# Substitutions in a minibinder against a bacterial ABM domain-containing protein

Target, a bacterial ABM domain-containing protein: MIIILARINVRPEKRRELRLTFQAIVEQLRKERGCLRANFYQAAENENEFLVVEEWATHKDTNDHLASDLITVLIGAGSLMVRPPEIMIHTVNNSKKFGSDYQ

Starting binder: DEIEDELAQLLIELYYNIAEFKNFKKKRKKLLKKGDKESEKEIKEFVKKMLKELKKIKKDFKKVLKIENDEEIKRKLKKVEKLIKKVKKL

Structure prediction before any mutation:
Amino acid sequence: MIIILARINVRPEKRRELRLTFQAIVEQLRKERGCLRANFYQAAENENEFLVVEEWATHKDTNDHLASDLITVLIGAGSLMVRPPEIMIHTVNNSKKFGSDYQ
Amino acid sequence: DEIEDELAQLLIELYYNIAEFKNFKKKRKKLLKKGDKESEKEIKEFVKKMLKELKKIKKDFKKVLKIENDEEIKRKLKKVEKLIKKVKKL
């Protein structure tokens, strides 16, 4: 499983535009093969800070996504941001759910 | 809500074309060094295709602006117009 975290810092006057654009991007993302989850979050402590969280089943699906038109859109949208987005790609070898077990 | 969906799609299309223009500028340097007829045809075809797409985006931004007269939308229309001029210079 692969997790992609994109941290975005928007220019205050561009916040509505970025939210509209990225809400639509995330909806399109969820339809791609191998996308297990995609969400767009606004930080409670900073209204101009956003996080995109993506979960992918395989490296192949992730690589196909990273070569997609949606990454091209992200690059083109750089003018909305105070600085380039910070994108981290994590390979997850093991996962377990905390707090779901009563033992 | 419906107008916001249209605006979001136009913004996606605009940002895609901005990135594609930058990418093609890099490729154009290589094509000019090659200098053959196939490379010249590729440049002409890119210009023709992108102008068609940008003119449609321009028209659609004007349509949205009639419904919602907004300074942000006006700035995007100007950005599209500037990009069209840059593409014509390729």
């Amino acid at each position: 499983m692969i997790i992609i975290l994109a941290r975005i810092n928007v220019r205050p006057e561009k916040r509505r535009e970025l939210r509209l654009t990225f809400q639509a991007i995330v909806e399109q993302l969820r339809k791609e093969r191998g996308c297990l989850r995609a969400n767009f979050y606004q930080a409670a402590e900073n209204e101009n800070e956003f996080l995109v969280v993506e979960e992918w089943a395989t490296h192949k699906d992730t690589n196909d996504h990273l070569a997609s038109d949606l990454i091209t859109v992200l690059i083109g949208a750089g003018s909305l941001m105070v600085r380039p987005p910070e994108i981290m790609i994590h390979t997850v070898n093991n996962s377990k759910k905390f707090g779901s077990d009563y033992q | 809500d419906e107008i916001e969906d249209e605006l979001a799609q136009l913004l996606i299309e605009l940002y895609y074309n901005i990135a594609e223009f930058k990418n093609f500028k890099k490729k154009r340097k290589k094509l000019l060094k090659k200098g053959d007829k196939e490379s010249e045809k590729e440049i002409k075809e890119f210009v023709k295709k992108m102008l068609k797409e940008l003119k449609k985006i321009k028209k659609d931004f004007k349509k949205v602006l009639k419904i919602e007269n907004d300074e942000e939308i006006k700035r995007k229309l100007k950005k599209v117009e500037k990009l069209i001029k840059k593409v014509k210079k390729l």

All structures and binding outcomes here are computed predictions, not laboratory measurements.

## L11->P, E68->D and E72->V

Binder L11, in helix 1, rests against target E17, while loop residue E68 grazes target R16. Binder E72, in helix 3, forms a salt bridge with target K14. What happens when all three change?

Prediction: The variant ranks lower, so the starting binder remains the working design. No reliable bound arrangement emerges. Proline may disrupt helix 1, although its effect cannot be separated from the other substitutions.

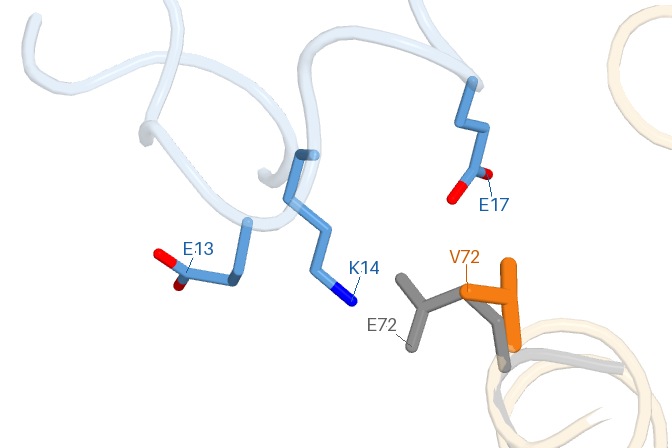
Binder E72->V near target E13, K14 and E17, overlaid on the earlier pose, with the old side chain gray, the new one orange and target residues blue. In every panel, a dashed line is a polar contact in that particular model; some don't hold up in repeat predictions, and the text doesn't count them.

## L7->I and I18->T

In helix 1, binder L7 leans on target L20, and binder I18 brushes target G76. How do isoleucine and threonine fare in their places?

Prediction: The calculation disfavors the pair and cannot place the binder with confidence. Isoleucine branches closer to the backbone than leucine and may fit target L20 less well, while threonine may weaken the helix.

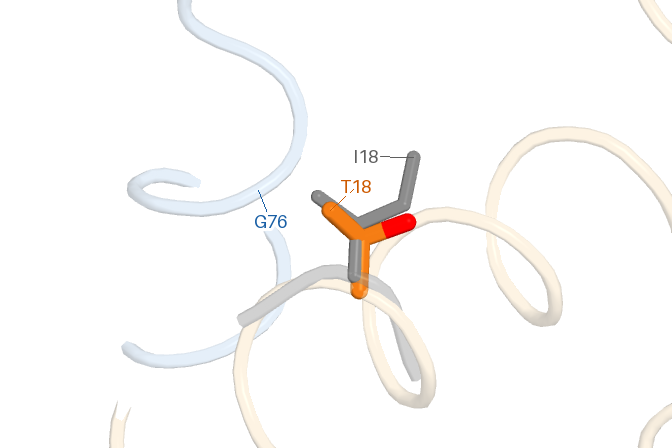
Binder I18->T beside target G76, overlaid on the earlier pose.

## I12->A and Y16->I

Binder I12 contacts target A24, I25 and V73. One helical turn along, binder Y16 meets target D69, T72 and V73. What follows from shrinking both?

Prediction: This variant comes out ahead and becomes the working design. Binder A12 touches target I25, and binder I16 meets target I25, T72 and V73. Binder L11 gains target L20 and T21, although binder Y15 loses target V73 and binder K79 loses its hydrogen bond to target S79. The smaller pair may let helix 1 settle closer.

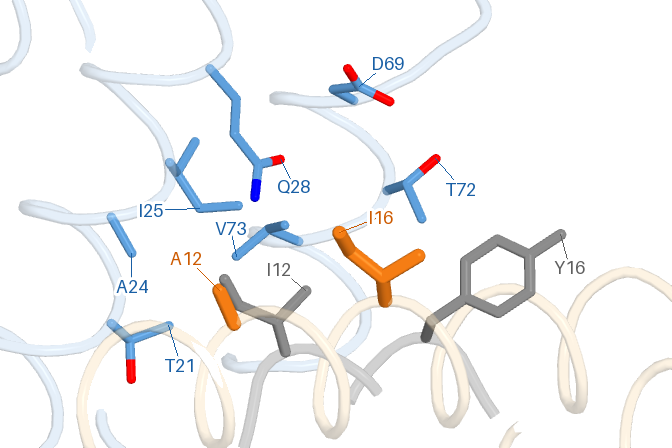
Binder I12->A and Y16->I among target A24, I25, D69, T72 and V73.

## L7->V, I18->M and K76->S

Binder L7 contacts target L20, and binder I18 skims target G76. In helix 3, binder K76 makes a salt bridge with target E17 but lies near the like-charged target K14. How does replacing all three affect the design?

Prediction: The variant ranks far lower, with no dependable placement on the target. Valine may be too short to reach target L20, and serine cannot keep the salt bridge, but neither effect is isolated.

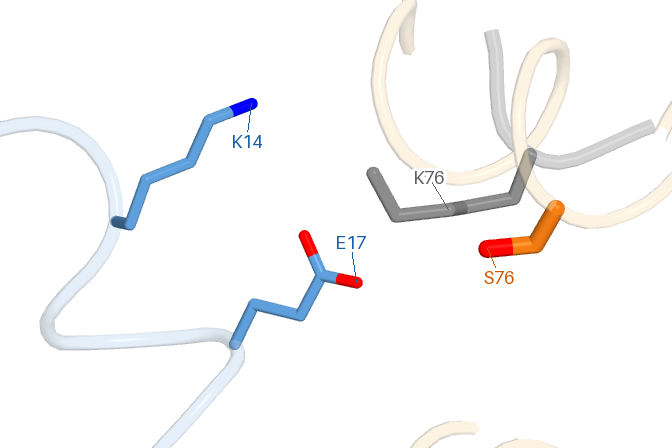
Binder K76->S near target K14 and E17.

## L7->R and A12->I

Binder L7 and A12 lie against the hydrophobic target residues L20 and I25, respectively. What if the first becomes charged and the second returns to isoleucine?

Prediction: Binding is predicted to diminish sharply, and the bound geometry is uncertain. Arginine probably suits target L20 poorly, and isoleucine may undo the closer seating of helix 1.

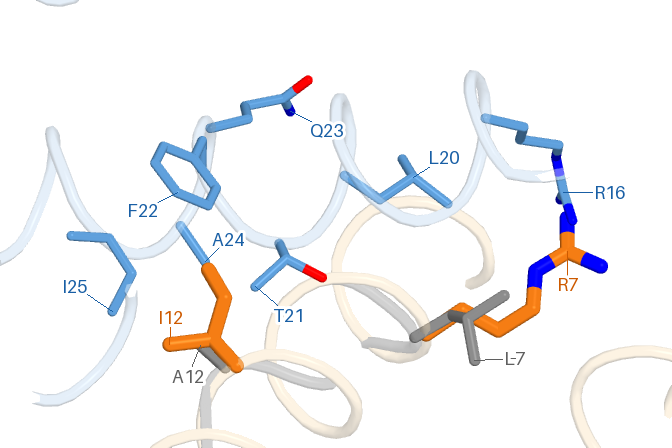
Binder A12->I and L7->R near target R16, L20, A24 and I25, overlaid on the earlier pose.

## L7->G

What happens when the side chain of binder L7, which rests on target L20, is removed with no other change?

Prediction: The calculation strongly disfavors glycine and finds no convincing pose. This single substitution shows that position 7 matters, probably through both hydrophobic contact and leucine's greater tendency to form a helix.

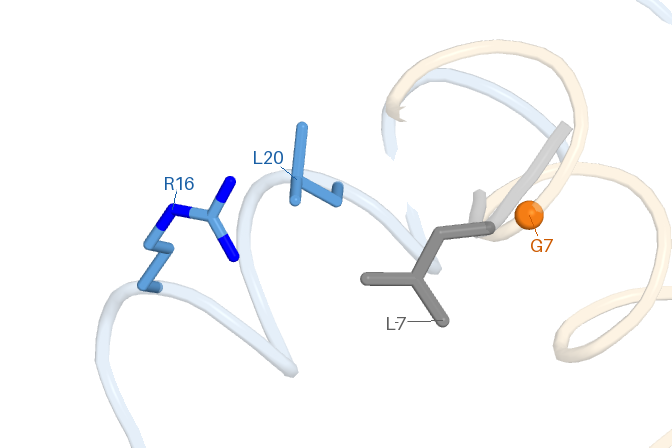
Binder L7->G beside target R16 and L20.

## Q9->N and K79->D

Binder Q9, in helix 1, lightly touches target A24 and Q28. Binder K79, in helix 3, just reaches target S79. What comes of shortening one and reversing the other's charge?

Prediction: The pair is predicted to boost binding and joins the working design. Binder N9 grazes target A24, binder D79 has no persistent target contact, and binder E72 gains a salt bridge with target R16. The new residues' own contacts do not explain the gain, which may be indirect.

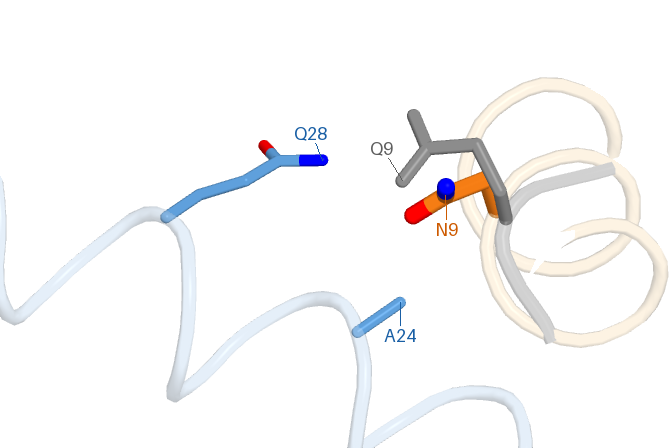
Binder Q9->N near target A24 and Q28.

## E4->W and A12->Q

Near the start of helix 1, binder E4 forms a salt bridge with target R16 and touches target L20. Binder A12 sits against target I25. How do larger residues fare at these sites?

Prediction: The variant comes out far behind, without a trustworthy pose. Glutamine may crowd a polar group against target I25, and tryptophan may be too bulky for its site.

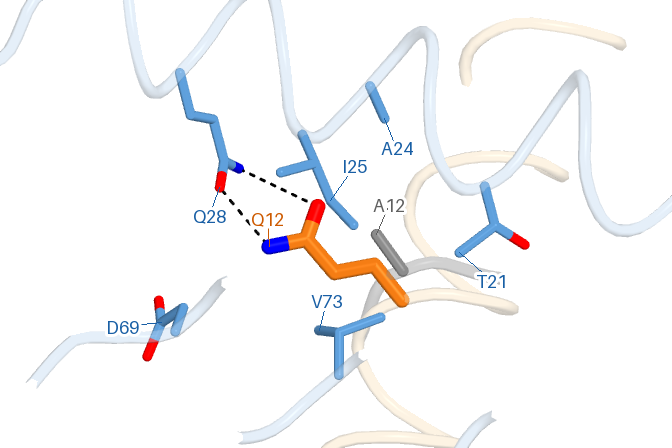
Binder A12->Q among target T21, A24, I25, Q28 and V73.

## A8->V and A19->Y

Two alanines of helix 1 face the target: binder A8 meets target L20, and binder A19 meets target T72 and I75. What does enlarging both do?

Prediction: This variant is heavily disfavored by the calculation, and its position on the target is unresolved. Both sites may lie too close to the target's helices to accept more bulk.

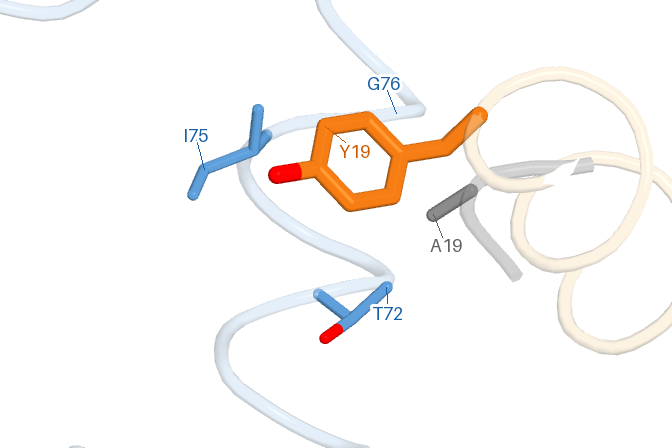
Binder A19->Y beside target T72, I75 and G76.

## A8->V and E72->D

Binder A8 touches target L20, while binder E72 pairs with target R16 near the like-charged target E17. What if valine at position 8 comes with a shorter acid at position 72?

Prediction: The design ranks much lower and has no reliable pose. Valine appears in both this variant and the previous one, which suggests crowding at position 8 without proving it. Aspartate may also fall short of target R16.

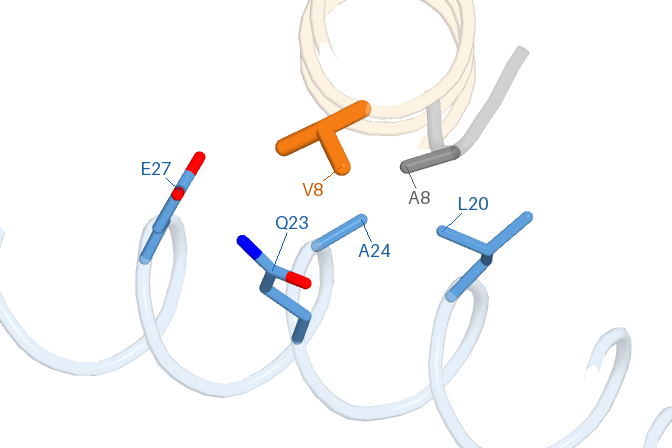
Binder A8->V near target L20, Q23, A24 and E27.

## A19->G, F21->V and K76->N

Binder A19 contacts target T72 and I75, whereas binder F21, in the same helix, has no lasting target contact. Binder K76 bridges to target E17, close to target K14. What is the effect of making all three smaller?

Prediction: The calculation favors the variant, and all three substitutions carry forward. Binder G19 skims target T72, I75 and G76, binder V21 stays off the interface, and binder N76 hydrogen-bonds to target E17. Binder Y15 gains target T21 and binder K22 gains target I75, while binder I16 loses target T72. Glycine may allow a closer approach, and asparagine may relieve repulsion from target K14.

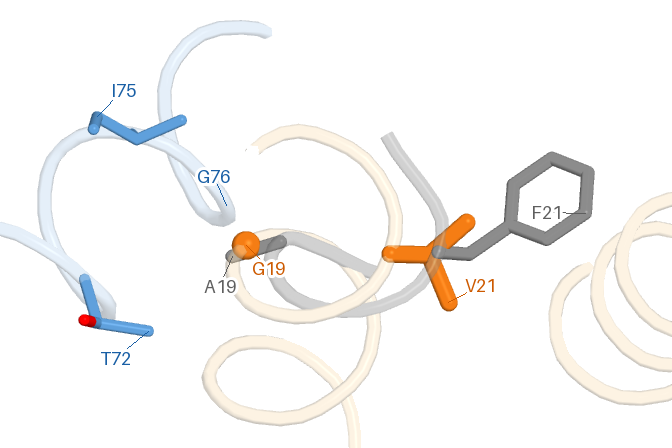
Binder A19->G and F21->V, with target T72, I75 and G76.

## E4->L

Binder E4 pairs with target R16 and lies against target L20. What does an uncharged leucine do here?

Prediction: The variant ranks about level, and the working design keeps E4. Binder L4 makes only glancing contact with target R16 and L20, which suggests that this salt bridge is dispensable.

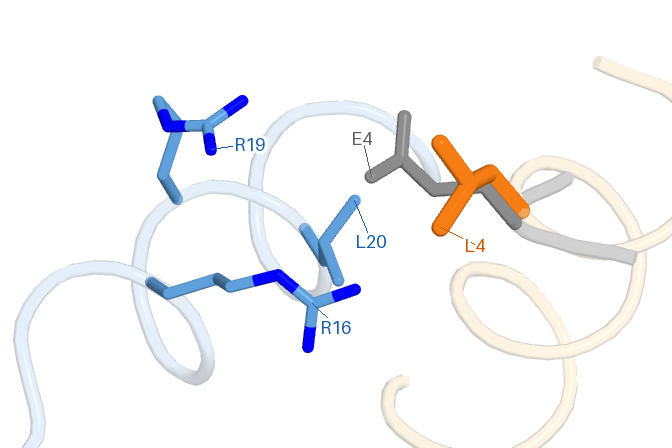
Binder E4->L near target R16, R19 and L20.

## Y15->L, G19->T and E72->Y

Binder Y15 hydrogen-bonds to target E17 and nestles among target T21, G76, A77 and L80. Binder G19 brushes target T72, I75 and G76, and binder E72 lies near target E17. How does the design respond when all three are replaced?

Prediction: It comes out far behind and adopts a different pose. Binder L15 now meets target A24, I25, Q28, L70 and V73, and binder T19 grazes target Q28 and E32. Binder Y72 occupies the patch of target T21, G76, A77 and L80, hydrogen-bonding to the backbone of target V73. That patch may attract tyrosine even at the cost of a poorer overall fit.

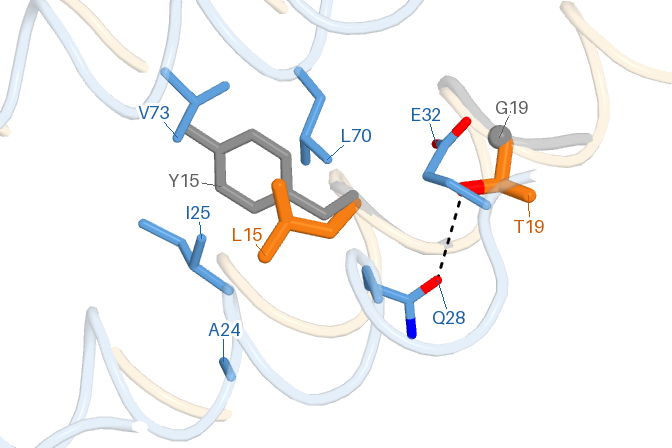
Binder Y15->L and G19->T near target A24, I25, Q28, E32, L70 and V73, with the earlier binder overlaid on the variant.

## Y15->N, I16->Y and N76->H

Binder Y15 spans target E17, T21, G76, A77 and L80. Binder I16 contacts target I25 and V73, and binder N76 hydrogen-bonds to target E17. What happens when the tyrosine shifts one position along and histidine enters helix 3?

Prediction: The ranking is essentially unchanged, and the working design stays as it is. Binder N15 hydrogen-bonds to target E17 and T21 and touches target A77. Binder Y16 meets target T72 and V73, and binder H76 rests on target E17. These contacts may offset the loss of the ring at position 15.

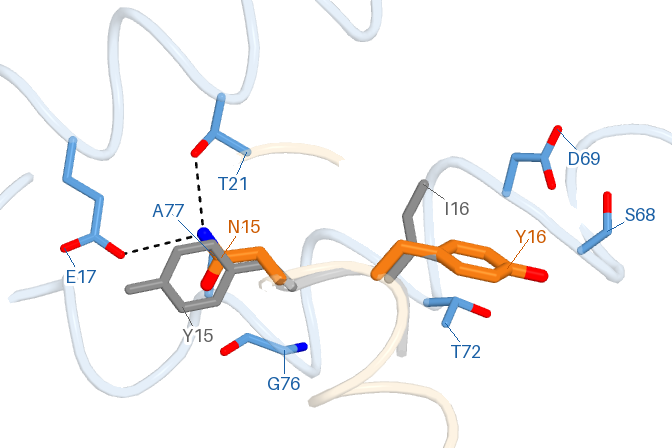
Binder Y15->N and I16->Y among target E17, T21, D69, T72, G76 and A77.

## L11->H

Binder L11 sits against target E17, L20 and T21. How does histidine fare in that space?

Prediction: The substitution is predicted to diminish binding greatly, and no clear pose emerges. A rigid, polar ring probably cannot reproduce leucine's hydrophobic fit.

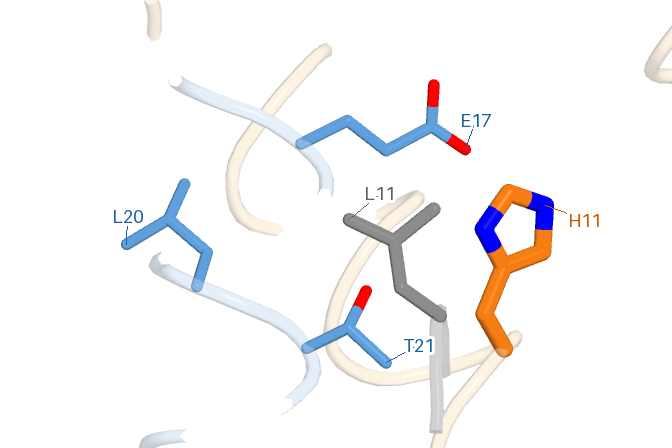
Binder L11->H beside target E17, L20 and T21.

## E20->K

Binder E20, in helix 1, only brushes target T72. What does reversing its charge do?

Prediction: The variant ranks higher and becomes the working design. Binder K20 lies against target D69 and forms a salt bridge with it, and binder I16 also gains contact with that aspartate. Matching the target's negative charge is the likely benefit.

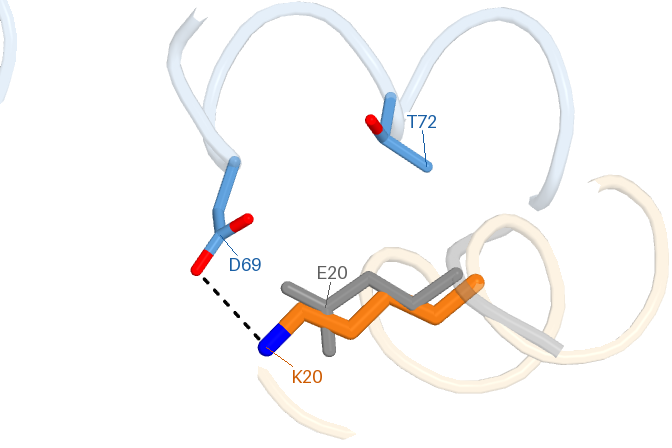
Binder E20->K near target D69 and T72.

## The final design and what the target wants

The best design overall: DEIEDELANLLAELYINIGKVKNFKKKRKKLLKKGDKESEKEIKEFVKKMLKELKKIKKDFKKVLKIENDEEIKRNLKDVEKLIKKVKKL

It carries Q9->N, I12->A, Y16->I, A19->G, E20->K, F21->V, K76->N and K79->D. It ranks far higher than the starting binder, and its interface is predicted with confidence.

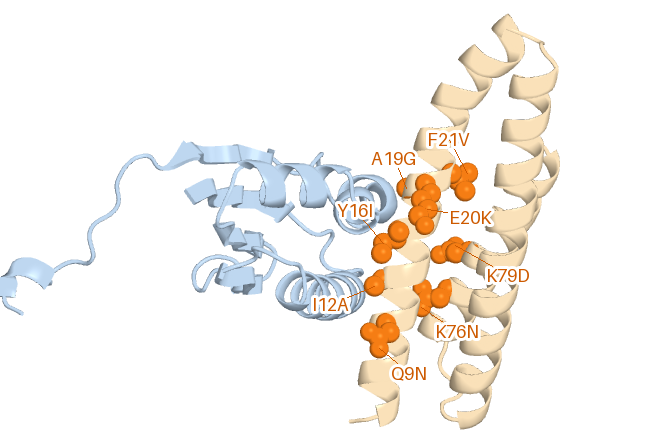
The final complex, with the target pale blue, the binder pale orange and side chains that differ from the start as orange spheres.

The predictions favor a close-fitting, largely hydrophobic face on binder helix 1. Leucines at positions 7 and 11 cover target L20, and single substitutions support the importance of each. Small residues are favored at binder position 8, against target L20, position 12, against target I25, and position 19, near target T72 and I75, although that evidence comes from combined changes. Binder Y15 reaches from target E17 to L80, and binder I16 covers target I25 and V73. Asparagine and tyrosine at these two positions do about as well when accompanied by binder H76.

Around this face, the predictions favor complementary polar groups: lysine at binder position 20 for target D69 and, less certainly, glutamate at 72 for target R16 and a neutral hydrogen-bonding residue at 76 for target E17. The salt bridge from binder E4 appears optional. The calculations argue against glycine at binder position 7 and histidine at 11 and, more tentatively, against other replacements of those leucines or added bulk at positions 8, 12 and 19.